# Nanobody design against a Gottesmanbacteria carrier domain-containing protein

The target is a carrier domain-containing protein from Candidatus Gottesmanbacteria: MNNLGSIKNIISEQFGVSDNIIEPDAKLASDLNLTQLEIIDILTILSRKLKFALPDNIDIESIKSVSDIQNLIEENSEDL

The starting nanobody, numbered sequentially along its chain, is: QVQLVESGGGSVQAGGSLRLSCAASGQTSDIRVMGWFRQAPGKEREGVAALHTDFDFRYYADSVKGRFTVSLDNAKNTVYLQMNSLKPEDTALYYCAALVVFESGNGKKQGKEYWGQGTQVTVSA

Modelled complex:
């Protein structure tokens, strides 16, 4: 499943980050200037929009890049 | 604008428990996430636990999983941190924080973070 477009839309719409810097290797804090609370909001919105389950045991500090969000979605999605 | 008031800090022996409270007031309907952070002497501030107000989802740092529980009383706009099985490593100044998301004048949304003044937790061996 290609989820980069959804990740880009949520990050840019919710927090005004330019689409062109939202790339898989971008660091959420240092490159995109997102805080931990903003990352939590993004993950929660993505879970609802893409209909995947956020794991109860998620370690938010381990989610540091856009690719980490992609992997979280892939690991917890029911693909059709 | 949102104001956050923490309470419940104190001193306890290792193995003990404490419950922190953070009452939010002001324009609390726009709060999306509430969370707890801590900063020990000589260390960077770190996230401890958080929850999303609309979707009842909770996040925890690995170091506190199974020992700490974050919860929300929506009627009082108060978030709690129940801290069990406390260790000396949990000694820190604990901060409550809230994320508000609002629409800016250009039609895009913006986040703003509000912070409490902190409450000290001291765990003796």
């Amino acid at each position: 499943m290609n989820n980069l477009g959804s990740i880009k839309n949520i990050i840019s719409e919710q927090f005004g980050v330019s689409d062109n810097i939202i790339e898989p290797d971008a660091k959420l804090a240092s490159d995109l200037n997102l805080t931990q609370l903003e990352i939590i909001d993004i993950l929660t919105i993505l879970s609802r929009k893409l209909k995947f389950a956020l794991p109860d045991n998620i370690d938010i500090e381990s989610i540091k890049s856009v690719s980490d969000i992609q992997n979280l979605i892939e690991e917890n999605s029911e693909d059709l | 604008q949102v104001q956050l008031v923490e309470s419940g800090g104190g001193s306890v022996q290792a193995g003990g428990s404490l419950r922190l409270s953070c009452a939010a007031s002001g324009q609390t309907s726009d709060i999306r996430v509430m969370g707890w952070f801590r900063q020990a002497p000589g260390k960077e501030r770190e996230g401890v636990a958080a929850l999303h107000t609309d979707f009842d989802f909770r996040y925890y740092a690995d170091s506190v999983k199974g020992r700490f529980t974050v919860s929300l009383d929506n009627a009082k706009n108060t978030v709690y941190l129940q801290m069990n099985s406390l260790k000396p490593e949990d000694t820190a100044l604990y901060y409550c924080a809230a994320l508000v998301v609002f629409e800016s004048g250009n039609g895009k949304k913006q986040g703003k973070e509000y912070w409490g003044q902190g409450t000290q937790v001291t765990v003796s061996a």

All structures and binding outcomes here are predictions from modeled interfaces, not measurements.

## CDR1, CDR2 and the base of CDR3

Step 1 puts isoleucine in place of the binder's Arg32 and leucine in place of Phe57. Arg32 hydrogen-bonds to target Gln14 and forms a salt bridge with target Asp41, while Phe57 rests on target Leu54. Predicted binding deteriorates. Ile32 only grazes Asp41, and Leu57 shifts to target Thr44. The lost polar bonds are a plausible cause, though either mutation could contribute.

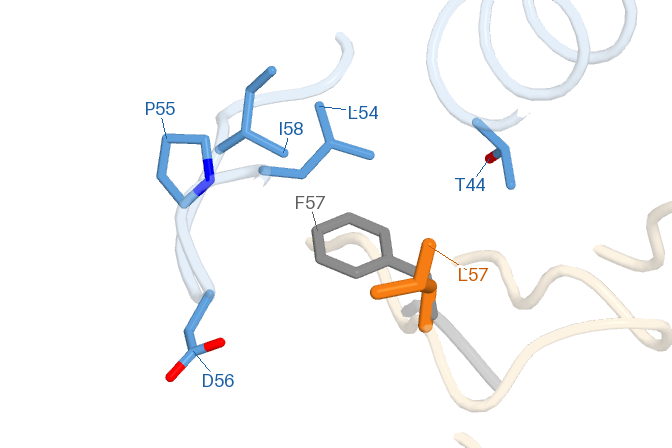
Leucine in place of Phe57 near target Thr44 and Leu54, with the old side chain gray, the new one orange and target residues blue. Throughout, dashed lines are the polar contacts of just the one model drawn; the text follows the consensus of the predictions, so the two can differ.

Step 2 tries tyrosine in place of Phe55, which lies against target Thr44 and Arg48, and glycine in place of Leu99, which covers target Phe15, Leu37, Glu38 and Asp41. The binder's modeled hold loosens. Tyr55 keeps the same neighbors, but Gly99 hardly reaches Leu37, so the missing leucine side chain is the likelier cost.

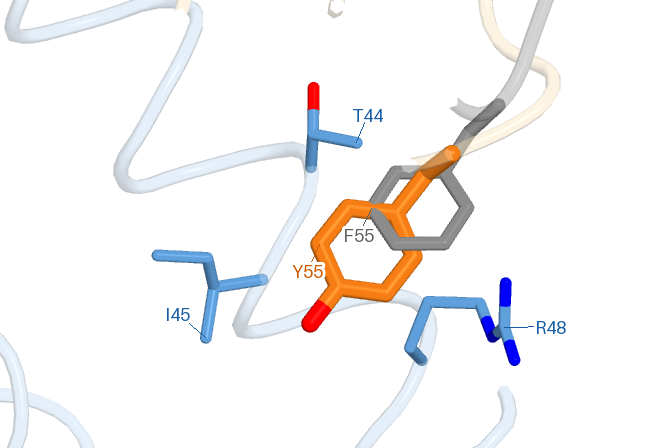
Tyrosine in place of Phe55, beside target Thr44 and Arg48.

Step 3 combines histidine in place of Leu99 with tryptophan in place of Glu113. Next to the patch that Leu99 covers, Glu113 hydrogen-bonds to target Thr35 and leans on target Leu37. Relative to the running best, this variant is predicted to bind far worse. No reliable bound arrangement emerges, so contacts cannot explain the result, although the rings may crowd this surface.

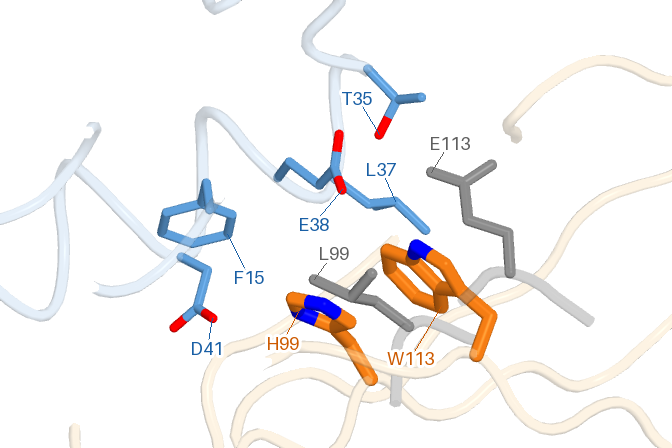
Histidine in place of Leu99 and tryptophan in place of Glu113, with target Phe15, Thr35, Leu37 and Glu38.

Step 4 uses serine in place of Ala50, which skims target Leu37 and Ile40, and lysine in place of Leu99, over the patch around target Phe15. The predicted interaction suffers. Ser50 stays at the margin, while Lys99 forms a salt bridge with target Glu38 but loses Phe15 and Asp41. Binder Tyr59 also loses its hydrogen bond to target Thr44. The charge pair apparently cannot repay the lost contacts.

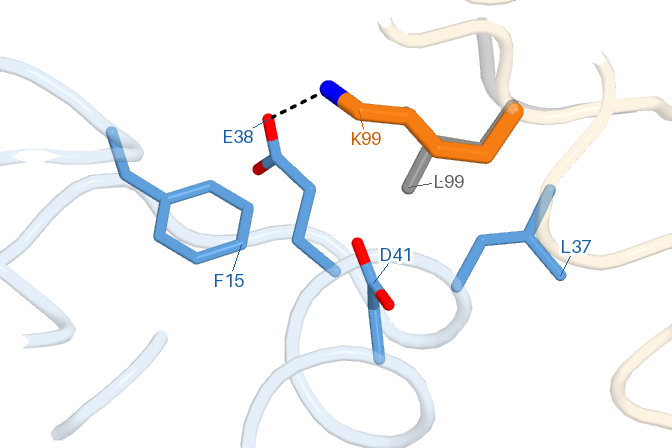
Lysine in place of Leu99, with target Phe15, Leu37, Glu38 and Asp41.

Step 5 tests tyrosine in place of Phe57, the ring on target Leu54. Computed binding remains comparable. Tyr57 keeps Leu54 and adds target Thr44, suggesting room for a hydroxyl but little reward for it. The running best is still the starting design.

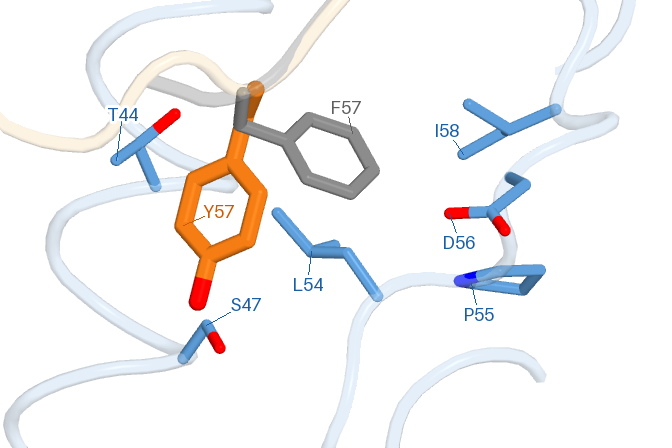
Tyrosine in place of Phe57, near target Thr44 and Leu54.

## CDR2 and the middle of CDR3

Step 6 pairs leucine in place of His52 with tyrosine in place of Gln110. His52 hydrogen-bonds to target Asp41 and sits against target Thr44, whereas Gln110 only brushes target Gln14. The predicted hold loosens. Tyr110 stays peripheral, and Leu52 trades Asp41 for target Ile40. The hydrogen bonds from binder Arg32 to Gln14 and binder Tyr59 to Thr44 also disappear. Depriving the Asp41 carboxylate of a donor is probably part of the cost.

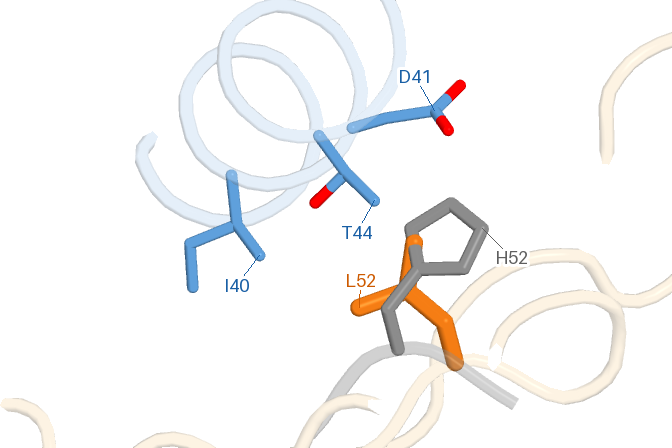
Leucine in place of His52, with target Ile40, Asp41 and Thr44.

Step 7 places glutamine in place of Lys109, which lies along target Gln14. This variant is expected to bind about as well as the running best, which stays unchanged. Gln109 keeps the contact, so the positive charge seems dispensable.

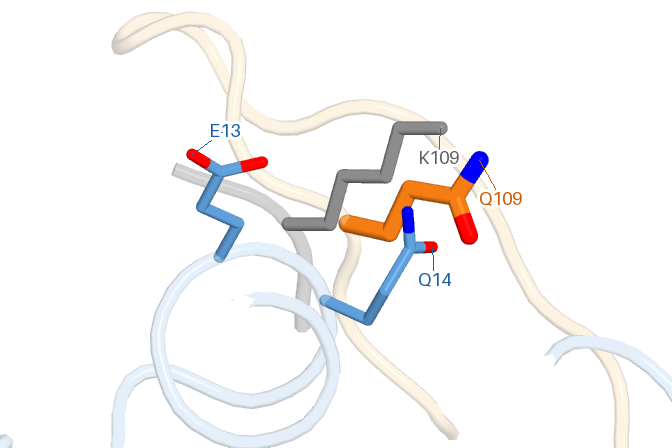
Glutamine in place of Lys109, beside target Glu13 and Gln14.

## The surface around target Ile58 and Ile60

Step 8 introduces leucine in place of Tyr59, which nestles against target Ile40, Ile58 and Ile60 and hydrogen-bonds to target Thr44. The modeled interaction is essentially unaffected, and the mutation is not kept. Leu59 retains the isoleucine contacts, and binder Tyr60 gains a backbone hydrogen bond with target Ile60. The bond to Thr44 appears replaceable.

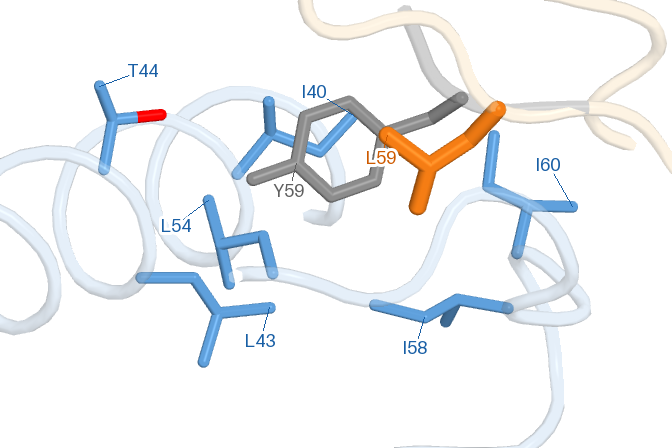
Leucine in place of Tyr59, among target Ile40, Ile58 and Ile60.

Step 9 tries tryptophan in place of Tyr59, with the same target isoleucines and Thr44 at stake. Predicted binding improves, making this the running best. Trp59 lies on Ile58 and Ile60, while binder Phe57 takes over Ile40. Binder Glu46 also no longer sits near the like-charged target Glu61. Better coverage of the hydrophobic surface may be responsible, but the contacts do not settle it, since the leucine variant shows those same changes at Phe57 and Glu46.

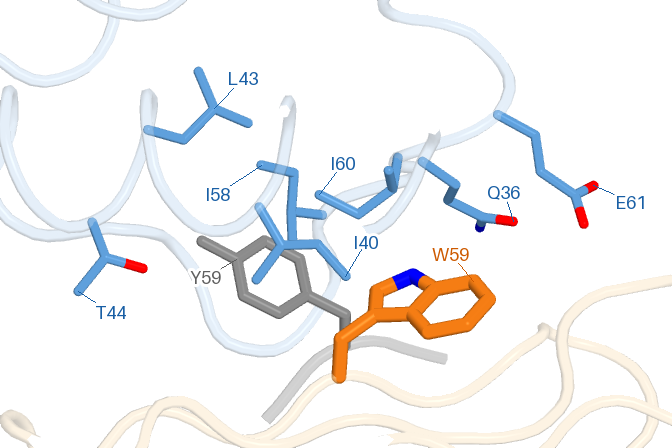
Tryptophan in place of Tyr59, near target Ile40, Ile58 and Ile60.

## Around target Leu37 and Glu38

Step 10 sets glutamine in place of Phe55, the partner of target Thr44 and Arg48, and glutamate in place of Leu99, the partner of target Phe15, Leu37, Glu38 and Asp41. The computed hold loosens. Gln55 loses Arg48, while Glu99 loses Phe15 and brings negative charge close to Glu38 and Asp41. Reduced packing and repulsion may both contribute.

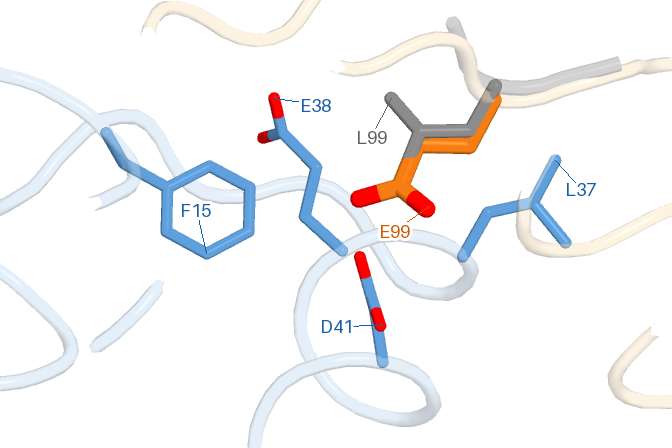
Glutamate in place of Leu99, with target Phe15, Glu38 and Asp41.

Step 11 brings serine in place of Ala97, which just reaches target Leu37, and aspartate in place of Glu113, which contacts Leu37 and hydrogen-bonds to target Thr35. This variant is predicted to bind better than the running best, and both mutations carry forward. Ser97 remains marginal. Asp113 keeps the Thr35 bond but leaves Leu37 and lies near the negative target Glu38, while binder Phe37 regains a contact with target Gln36 lost in step 9. These mixed changes do not clearly explain the gain.

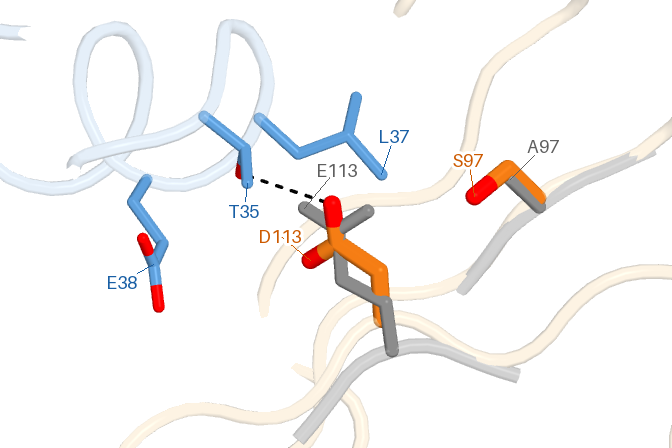
Aspartate in place of Glu113 and serine in place of Ala97, near target Thr35, Leu37 and Glu38.

Step 12 combines methionine in place of Ala50, at the edge of target Leu37 and Ile40, with valine in place of Leu99, which spans target Phe15 to Asp41. The predicted interaction suffers. Met50 makes fuller contact with target Gln36, Leu37 and Ile40, but Val99 loses Phe15 and Asp41, and binder Arg32 loses its bond to target Gln14. Valine may be too short, suggesting that position 99 needs reach as well as hydrophobicity.

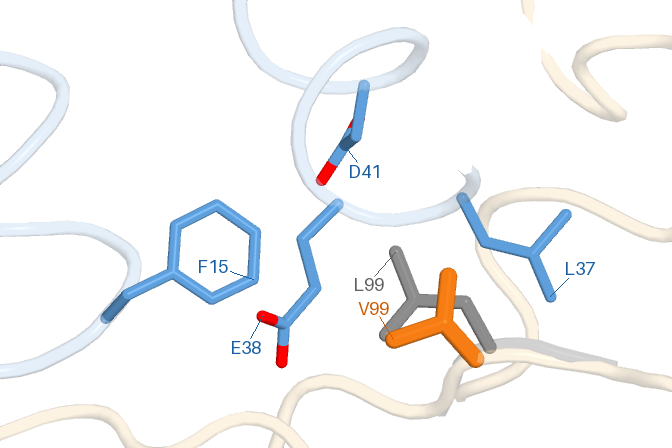
Valine in place of Leu99, with target Phe15, Leu37, Glu38 and Asp41.

## The CDR3 tip, CDR1 and CDR2

Step 13 tests serine in place of Asn106, which has no lasting contact with the target. Modeled binding remains comparable, and Asn106 stays. Serine makes no lasting contact either, as expected for a position outside the interface.

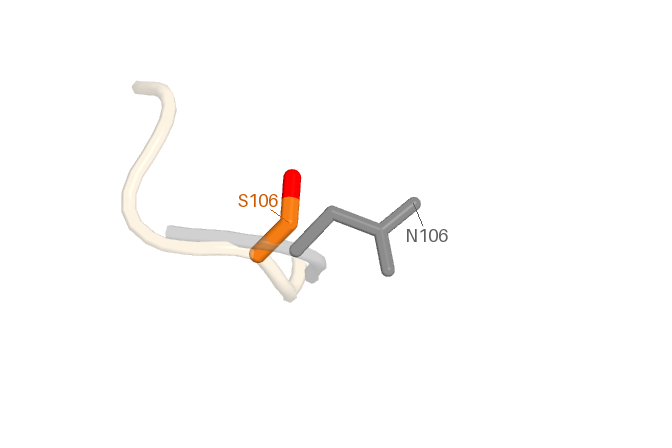
Serine in place of Asn106, with no target residue near enough to show.

Step 14 pairs asparagine in place of Arg32 with methionine in place of Trp59. Arg32 bonds to target Gln14 and Asp41. Trp59 covers target Ile58 and Ile60 and, in the running best, hydrogen-bonds to the Ile58 backbone. The predicted hold tightens, and both mutations are kept.

Asn32 hydrogen-bonds to Asp41, and Met59 reaches target Ile40 as well as Ile58 and Ile60. Backbone hydrogen bonds appear from binder Tyr60 to target Ile60 and from binder Gly47 to target Glu61. Flexible methionine may let the chains settle closer, though the credit cannot be divided between the mutations.

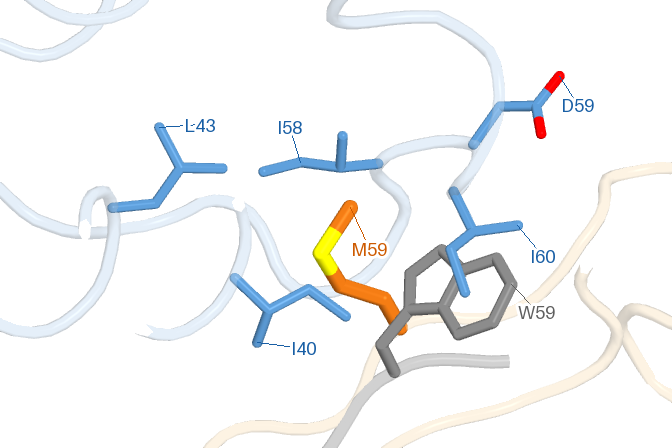
Methionine in place of Trp59, among target Ile40, Ile58 and Ile60.

Step 15 uses leucine in place of both Asn32 and Lys108, which hydrogen-bond to target Asp41 and Ser12, respectively. Relative to the running best, this variant is predicted to bind worse. Leu32 scarcely meets Asp41, Leu108 has no stable contact, and binder Leu99 slips off target Phe15. Leucine's side chain cannot donate a hydrogen bond, which likely matters at one or both sites.

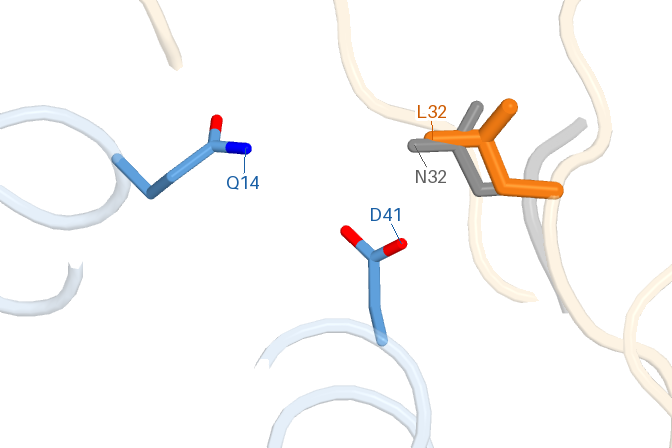
Leucine in place of Asn32, near target Gln14 and Asp41.

Step 16 introduces threonine in place of Gly35, which lies just within reach of target Leu37. The predicted interaction suffers severely, and no dependable complex is modeled. With no contacts to inspect, the cause is uncertain, but a branched side chain may leave too little room for Leu37.

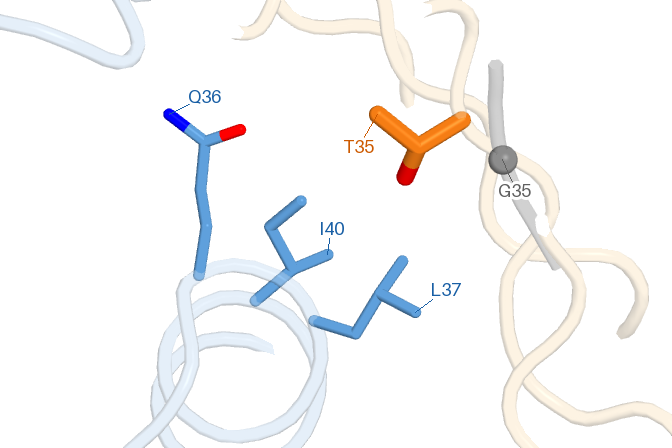
Threonine in place of Gly35, with target Gln36, Leu37 and Ile40.

## What this target wants from a binder

The best design comes from step 14. It carries Asn32, Met59, Ser97 and Asp113, has a confidently modeled interface, and is predicted to bind far better than the start.

Its sequence is: QVQLVESGGGSVQAGGSLRLSCAASGQTSDINVMGWFRQAPGKEREGVAALHTDFDFRMYADSVKGRFTVSLDNAKNTVYLQMNSLKPEDTALYYCSALVVFESGNGKKQGKDYWGQGTQVTVSA

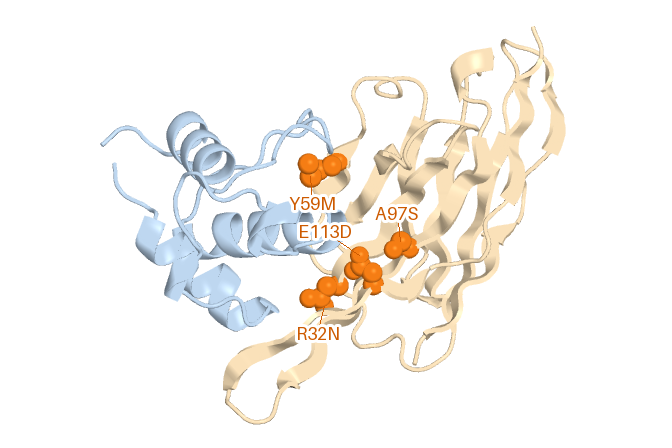
The final complex, with the target pale blue, the binder pale orange and side chains that differ from the start as orange spheres.

The predictions favor nonpolar cover for the target's hydrophobic surface. Binder Val33 and Phe37 meet target Leu37, Phe57 and Met59 cover target Ile40 and Ile58, and Phe55 lies against target Thr44 and Arg48. Position 59 accepts several hydrophobic shapes, with methionine in the best combination. Leucine is favored at position 99, where it reaches target Phe15. Every replacement there accompanies weaker predicted binding, though always alongside another mutation.

Polar sites appear to want hydrogen-bond partners: binder Asn32 and His52 for target Asp41, Asp113 for target Thr35, and possibly Lys108 for target Ser12. A salt bridge at position 32 is not required, and positions 106 and 109 tolerate the small polar swaps tried.

The predictions argue against aliphatic side chains at binder positions 32 and 52, against shortening or charging position 99, and most strongly against threonine at position 35 or the pairing of His99 with Trp113.